# Editing a nanobody against a DUF1905 protein

The target was a DUF1905 domain-containing protein from the Parcubacteria group.

Target sequence: MKSFEVKGKVWRYQGEGAWHFVYVPKDLSQRIKDATRNKKKVGFHFVKVKATIGKTSWNTTLFPTKDGPYLIAIKADVRHKENIAEGDAVKIDCKLL

Starting nanobody: QVQLVESGGGLVQAGGSLRLSCAASGFTFSISNMGWYRQAPGKEREFVAAIIILTDYTYYADSVKGRFTISRDNAKNTVYLQMNSLKPEDTAVYYCAVRPYNSDTGEFSPYYWGQGTQVTVSS

Predicted starting complex, target first:
């Protein structure tokens, strides 16, 4: 696995920073975890991707969760360029880095 | 500016326990990745434990798994390391570390370090 597609609704984190996330479904998250398992870890372990929504691409990091799904953040600049708001359904094309 | 202040180190007999604290400021605590590293004399600094504050996801070095537990208190912007079943090999300076999330790059920033707290485990 080198690339994958995430479809989901944008939700807003209610804490500081007003972060916006999309869940990576649990089955896809497990496949990503399996594909990246053998990377050598030094310190904090994150899955880095190049993400694309519409015409806009950016580098970002998948956040692991206890329950299995990853989270992917959609930064404010991307949301502005692509007219994305809380509650919108989005398609995010990701390439593993 | 990022500030990390460790406390709770000391001298303890093998088999004992200690709890380290790290009070944090100067960055958005809720979306940071925080953890603990340690350095014994003459050795390289090594990873011990980390927590992703947002998701409460934790991970540990194999050498401490099952004995150490990382946790946090969001109201105090503080991360803890509970160290149980301590061994002489755990003797080191323990450093709190953070990689704040950088919203402009979509990546965690480079490490910021505390001053460290000494843990000494006697046999």
């Amino acid at each position: 696995m080198k690339s994958f597609e995430v479809k989901g609704k944008v939700w807003r984190y209610q804490g500081e920073g007003a972060w916006h996330f999309v869940y990576v479904p649990k089955d896809l998250s497990q496949r990503i975890k399996d594909a990246t398992r053998n990377k050598k870890k030094v310190g904090f372990h994150f899955v880095k991707v190049k993400a694309t929504i519409g015409k806009t691409s950016w580098n970002t990091t998948l956040f692991p969760t206890k329950d299995g799904p990853y989270l992917i953040a959609i930064k404010a600049d991307v949301r502005h360029k692509e007219n994305i708001a809380e509650g919108d359904a989005v398609k995010i094309d990701c390439k593993l880095l | 500016q990022v500030q990390l202040v460790e406390s709770g180190g000391g001298l303890v007999q093998a088999g004992g326990s200690l709890r380290l604290s790290c009070a944090a400021s100067g960055f958005t605590f809720s979306i940071s990745n925080m953890g603990w590293y340690r350095q014994a004399p003459g050795k390289e600094r090594e990873f011990v434990a980390a927590i992703i504050i947002l998701t409460d996801y934790t991970y540990y070095a194999d050498s401490v798994k099952g004995r150490f537990t990382i946790s946090r208190d969001n109201a105090k912007n503080t991360v803890y390391l509970q160290m149980n079943s301590l061994k002489p090999e755990d003797t080191a300076v323990y450093y709190c570390a953070v990689r704040p999330y950088n919203s402009d790059t979509g990546e965690f920033s480079p490490y910021y370090w505390g001053q460290g707290t000494q843990v000494t485990v006697s046999s």

All structures and outcomes here were computed, not measured, and real binding may differ.

## The loops around target Trp19 and Phe44

The first step, Ser103Glu/Gly106Thr in CDR3 (numbered sequentially along the chain), increased predicted affinity. Like the serine, Glu103 lay against target Trp19, but its longer, charged side chain also reached target Lys75, hydrogen-bonded to the Ala76 backbone and formed a salt bridge with Arg79. Gly106 had bonded to target Thr60 and Thr61, whereas Thr106 rested on Asn59. An acid plausibly suited this basic patch, though neither edit was tested alone. The pair became the baseline.

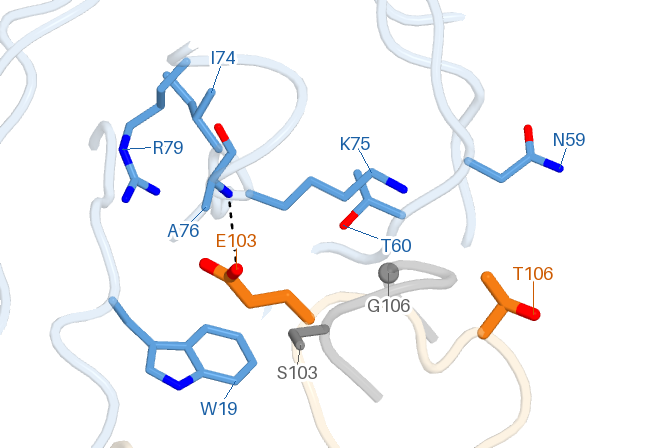
Ser103Glu/Gly106Thr near target Trp19, Asn59, Lys75 and Arg79, with old side chains gray, new ones orange and target residues blue. Throughout, dashed lines are the polar contacts of just the one model drawn; a bond that most other predictions lack is treated as absent in the text.

Leu54Asp/Tyr101Trp came next and scored far below the baseline. Leu54 had nestled among target Tyr13, Trp19, Phe21 and Phe63, and Tyr101 had touched Trp19 and Phe63. No reliable pose emerged, so there were no new contacts to read, but placing a charge among aromatic rings was a likely cost.

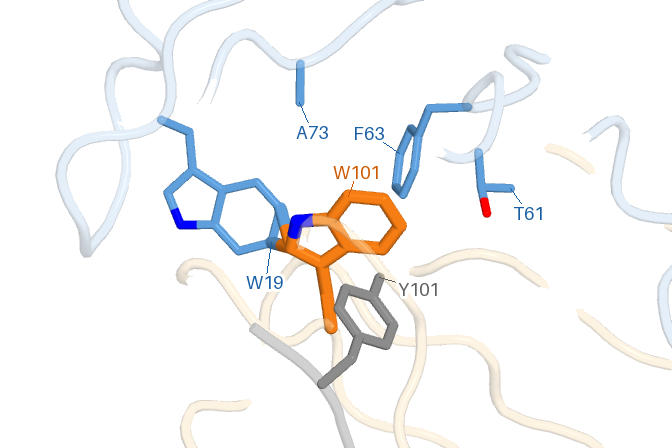
Tyr101Trp beside target Trp19, Thr61, Phe63 and Ala73.

Asn33Ala/Ala50Asn was predicted to boost binding. Asn33 had pressed against target Phe44 and Phe46, while the alanine only grazed Phe46; position 50 stayed on Phe44. Removing a polar amide from between those rings may have helped. The binder's Ile31 also regained a contact with target Phe63, and both edits were carried forward.

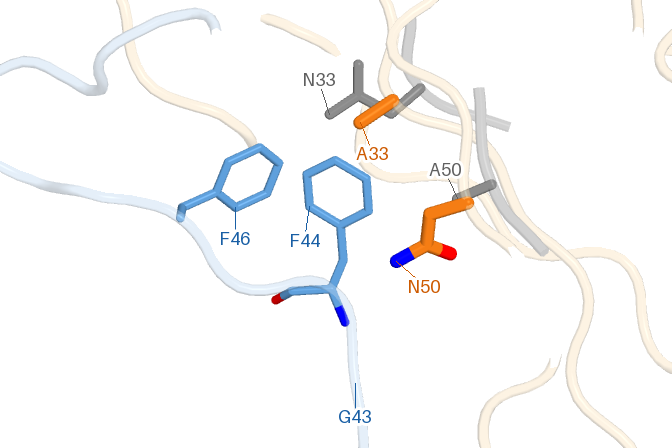
Asn33Ala/Ala50Asn with target Gly43, Phe44 and Phe46.

## CDR3 along the target's Thr61 strand

With Glu107Gln/Ser109Thr, predicted affinity decreased, and the baseline stood. Glu107 had formed a salt bridge with target Lys48; the neutral glutamine instead leaned on Thr60 and hydrogen-bonded to Thr61. Neither residue at binder position 109 held a steady contact, so the cost could have come from that trade or indirectly from the threonine.

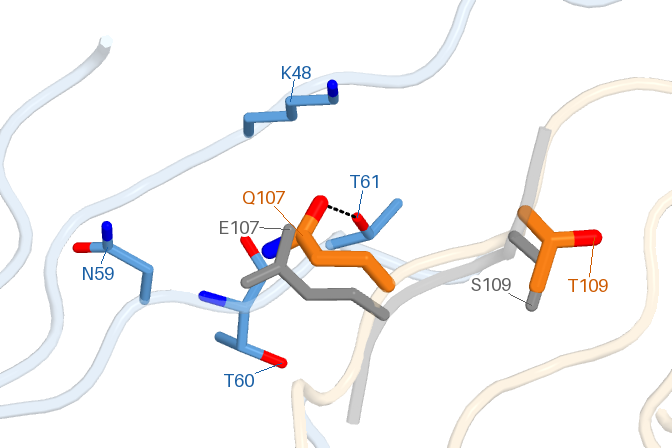
Glu107Gln/Ser109Thr near target Lys48, Thr60 and Thr61.

Arg99Met/Phe108Trp was predicted to diminish binding greatly and was set aside. Position 99 still met target Phe46, and Trp108 kept the phenylalanine's contacts with target Phe46, Thr61 and Phe63, even adding a hydrogen bond to Thr61. Those local contacts did not explain the drop, although the binder's Thr28, Ile52 and Leu54 each lost an aromatic partner.

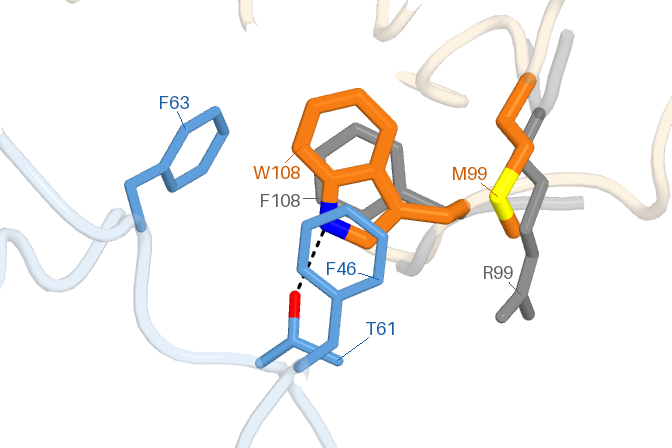
Arg99Met/Phe108Trp against target Phe46, Thr61 and Phe63.

## CDR2 and the target's aromatic surface

Leu54Thr/Tyr111Leu scored far below the baseline. Of the leucine's aromatic partners, the shorter, more polar Thr54 retained only target Tyr13. Tyr111 had lain on target Phe44 and bonded to its backbone, while Leu111 found no lasting contact. The pose shifted, perhaps because separate supports had weakened together.

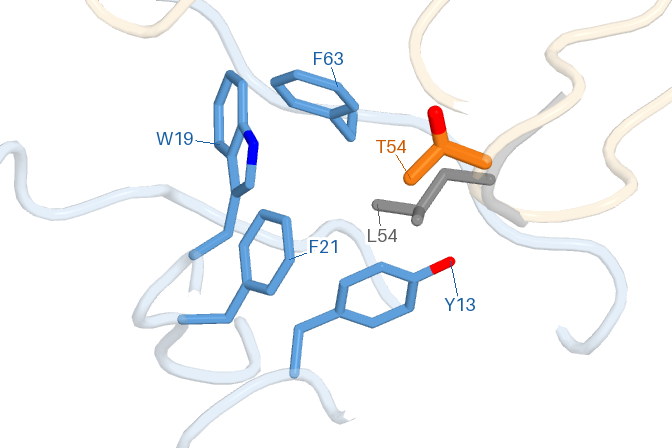
Leu54Thr among target Tyr13, Trp19, Phe21 and Phe63.

For Ile52Phe/Leu54Met/Glu103Gly, predicted affinity decreased sharply. Phe52 kept target Phe44 and Phe63 but lost Phe46 and Pro64, and Met54 kept target Tyr13 and Phe21 but lost Trp19 and Phe63. Gly103 gave up the glutamate's hydrogen bond to target Trp19. Both CDR2 replacements were hydrophobic, so their thinner packing suggested that shape mattered too.

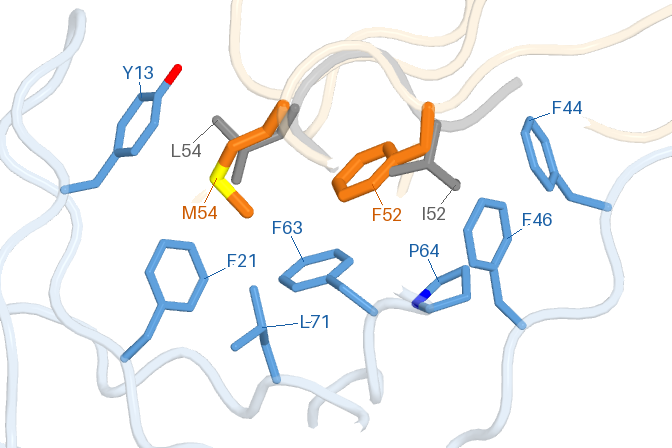
Ile52Phe/Leu54Met with target Tyr13, Phe21, Phe44 and Phe63.

Tyr59Asp/Phe108Leu scored about level with the baseline and was not adopted. Position 59 moved from target Lys41 to Phe44. Leu108 lost the ring's contact with target Phe63 but stayed on Phe46 and Thr61, adding a backbone hydrogen bond to the latter. A smaller hydrophobic residue seemed tolerable there, at least in this pairing.

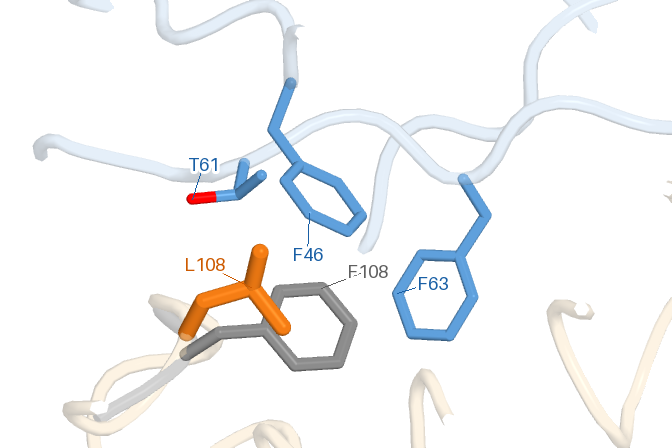
Phe108Leu beside target Phe46, Thr61 and Phe63.

Ser30Met/Leu54Phe brought a large decrease in predicted affinity. The serine's hydrogen bond to target Glu16 disappeared, and Met30 merely brushed Tyr13. Phe54 remained in the target's aromatic cluster but exchanged Trp19 for Leu71. The missing bond, or a flat ring fitting less well than a branched leucine, could have been responsible.

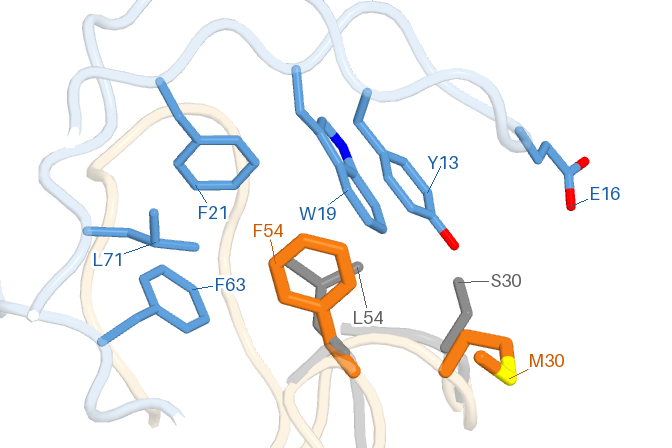
Ser30Met/Leu54Phe near target Tyr13, Glu16, Trp19 and Leu71.

## Target Pro64 to Lys66, and CDR1

The next step, Thr55Ile/Tyr57Leu, scored far below the baseline. Thr55 had hydrogen-bonded to the backbone of target Pro64 and touched Thr65, and Tyr57 had covered both. The variant could not be placed with confidence. Isoleucine lacks threonine's hydroxyl, which made the loss of that bond one reasonable suspect.

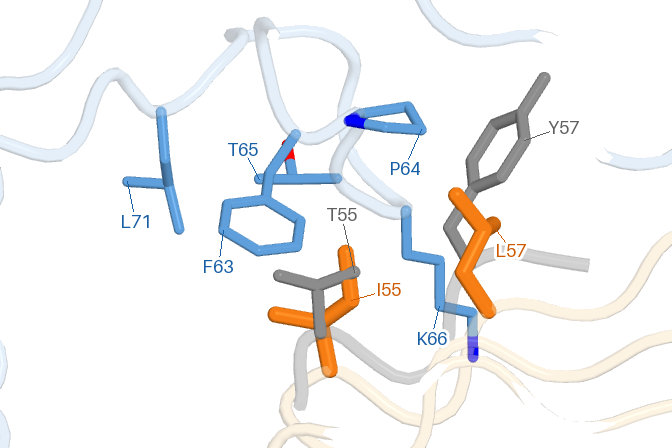
Thr55Ile/Tyr57Leu along target Pro64, Thr65 and Lys66.

Ala33Gly/Asp56Glu/Arg99Tyr was predicted to diminish binding severely. Gly33 lost the alanine's faint touch on target Phe46, yet Tyr99 met that ring as the arginine had, and Glu56 preserved the salt bridge to target Lys66. These small differences left the drop largely unexplained, though the binder's Ser30 also lost its bond to target Glu16.

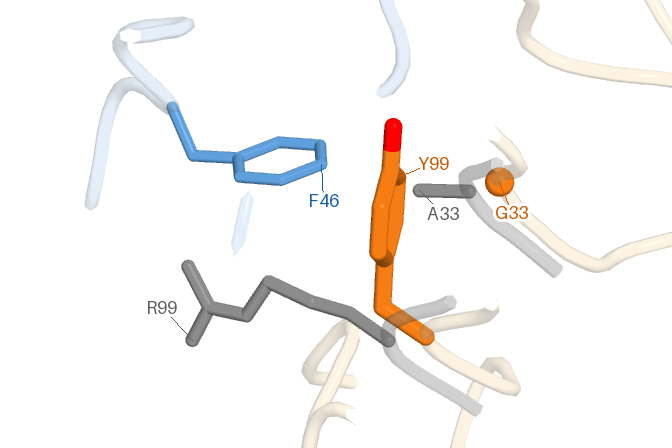
Ala33Gly/Arg99Tyr around target Phe46.

After Thr28Tyr/Asp56Gln, predicted affinity decreased steeply. Tyr28 kept the threonine's contact with target Trp19 and added Glu16, while neutral Gln56 touched target Lys66 without the former salt bridge. The binder's Leu54 and Glu103 lost interactions with target Trp19, so the larger ring may have unsettled that region. The baseline still held only the edits from the first and third steps.

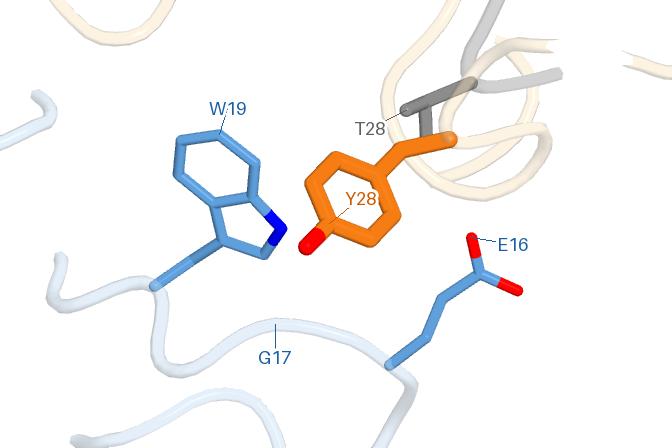
Thr28Tyr next to target Glu16, Gly17 and Trp19.

## CDR3 beside target Thr60

Ile53Thr/Glu107Gln/Pro110Phe scored above the baseline and replaced it. Positions 53 and 110 had no stable target contact before or after, and Gln107 again traded the salt bridge with target Lys48 for packing on Thr60 and a bond to Thr61. Because the same trade had accompanied a decrease in the fourth step, the partner edits probably made the difference, perhaps through loop shape. The binder's Tyr57 and Tyr59 also gained contacts with target His45.

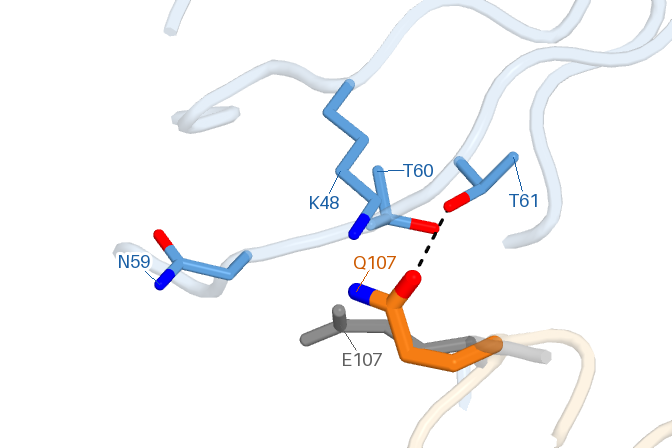
Glu107Gln with target Lys48, Asn59, Thr60 and Thr61.

Asp104Gln/Thr106Tyr greatly decreased predicted affinity relative to this new baseline. Asp104 had skimmed target Lys75, and Gln104 made a backbone bond to it. By now, Thr106 had been hydrogen-bonding to target Thr60 through both side chain and backbone, and pairing backbones with Thr61. Tyr106 reached target Trp19, Ile74 and Ala76, but of those bonds kept only the backbone one to Thr60. Wider coverage apparently could not replace close pairing with the strand.

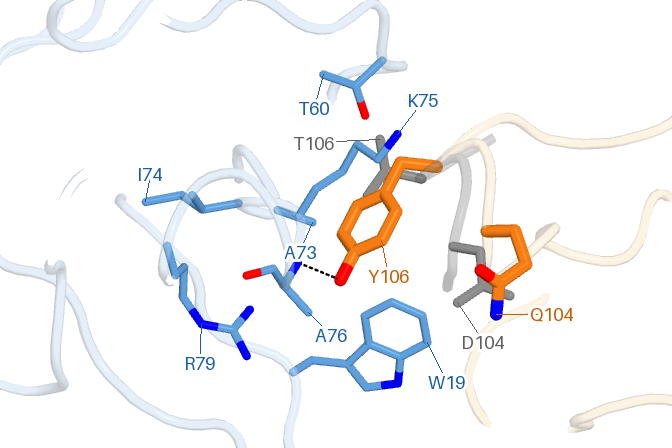
Asp104Gln/Thr106Tyr near target Trp19, Thr60, Lys75 and Ala76.

## Around target Phe63 and the Phe44 loop

Ile31Phe/Thr55Val/Gln107Leu was predicted to diminish binding markedly. Phe31 stayed on target Trp19 and added Glu16. Val55 lost the hydrogen bond to target Pro64 and made only glancing contact, while Leu107 stayed on target Thr60 without bonding to Thr61. Since valine is nearly threonine's shape, the missing polar groups were a plausible cause.

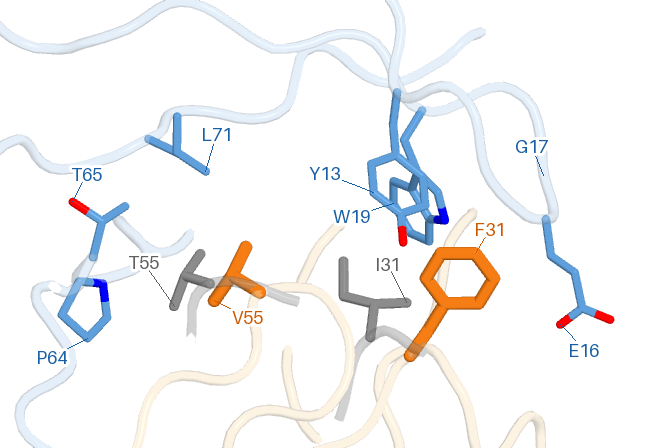
Ile31Phe/Thr55Val with target Glu16, Trp19, Pro64 and Thr65.

Ile31Val/Arg99Ile scored far below the baseline. Val31 retained target Trp19 and picked up Phe63, and position 99 switched from target Phe46 to Phe44. The binder's Ile52 and Thr55 came away from target Phe63, which hinted at a wider rearrangement without singling out either edit.

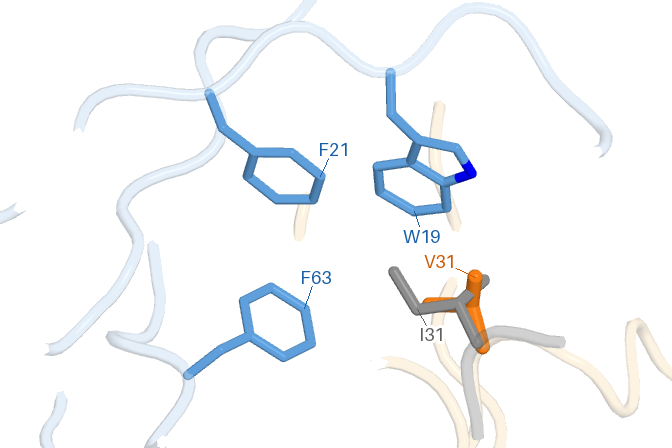
Ile31Val among target Trp19, Phe21 and Phe63.

With Asn50Ala/Tyr101Pro came a steep decrease in predicted affinity. Ala50 still touched target Phe44 but could not make the asparagine's hydrogen bond to the Gly43 backbone. Tyr101 had only grazed target Phe63 and Ala73, whereas Pro101 sat on Trp19. The lost bond or proline's constraint on the loop may have outweighed that contact.

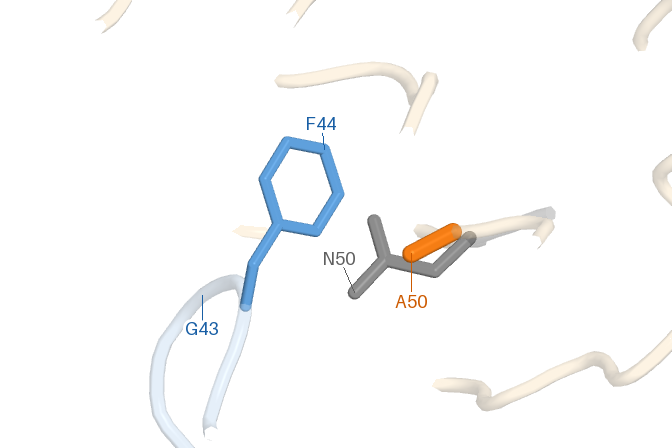
Asn50Ala beside target Gly43 and Phe44.

Asn50Ser/Thr55Trp was predicted to diminish binding substantially. Ser50 remained on target Phe44 without bonding to Gly43. Trp55 lay on target Thr65 and Leu71, giving up Phe63 and the bond to Pro64. Each edit thus removed a hydrogen bond to the target's backbone, a loss that extra bulk seemingly did not repay.

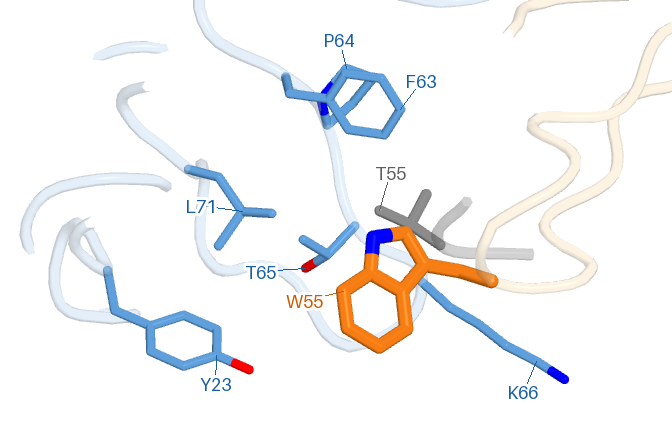
Thr55Trp near target Phe63, Pro64, Thr65 and Leu71.

Ser30Gly/Glu103Ser/Phe108Leu scored far below the baseline. Position 30 made only faint contacts either way. Ser103 touched target Trp19 without the glutamate's hydrogen bond, and Leu108 kept target Phe46 while exchanging Phe63 for Thr61. That leucine had been tolerated in the eighth step, so suspicion leaned toward the other edits, although the background had changed.

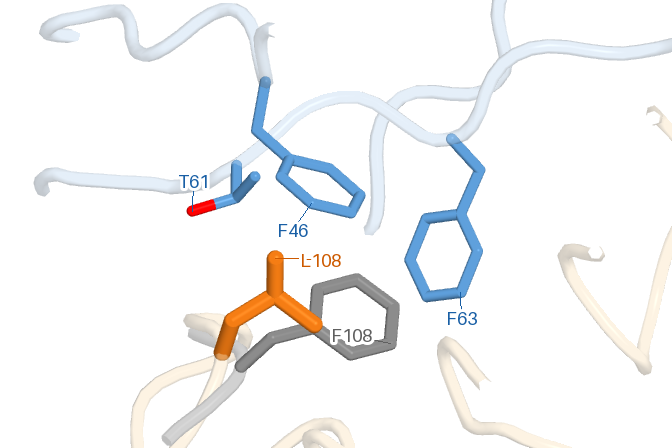
Phe108Leu against target Phe46, Thr61 and Phe63.

## The interface as a whole

The best design came from the thirteenth step and scored far above the starting nanobody. It carried Asn33Ala/Ala50Asn/Ile53Thr/Ser103Glu/Gly106Thr/Glu107Gln/Pro110Phe, and its interface was predicted with confidence.

Final sequence: QVQLVESGGGLVQAGGSLRLSCAASGFTFSISAMGWYRQAPGKEREFVANIITLTDYTYYADSVKGRFTISRDNAKNTVYLQMNSLKPEDTAVYYCAVRPYNEDTTQFSFYYWGQGTQVTVSS

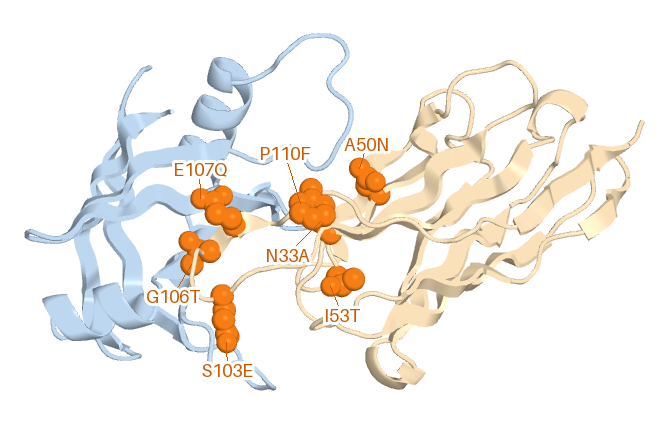
The final complex, with the target pale blue, the binder pale orange and side chains that differ from the start as orange spheres.

The predictions favored a binder that covered the target's aromatic surface with closely fitted side chains. Branched, hydrophobic Ile52 and Leu54 met target Phe63 and its neighbors, while small Ala33, long Arg99 and aromatic Phe108 and Tyr111 lay against target Phe44 or Phe46. Around that core, they favored hydrogen-bonding residues: Asn50 to target Gly43, Thr55 to target Pro64, Tyr57 to target His45, Glu103 to target Trp19, and compact Thr106 along target Thr60 and Thr61.

They disfavored giving up those bonds for hydrophobic bulk. Every step that replaced the binder's Leu54, Thr55 or Arg99 scored far below its baseline, though always alongside other edits. On this evidence, the choices to preserve were a leucine at 54, a small hydroxyl side chain at 55 and, for reasons the contacts left unclear, an arginine at 99.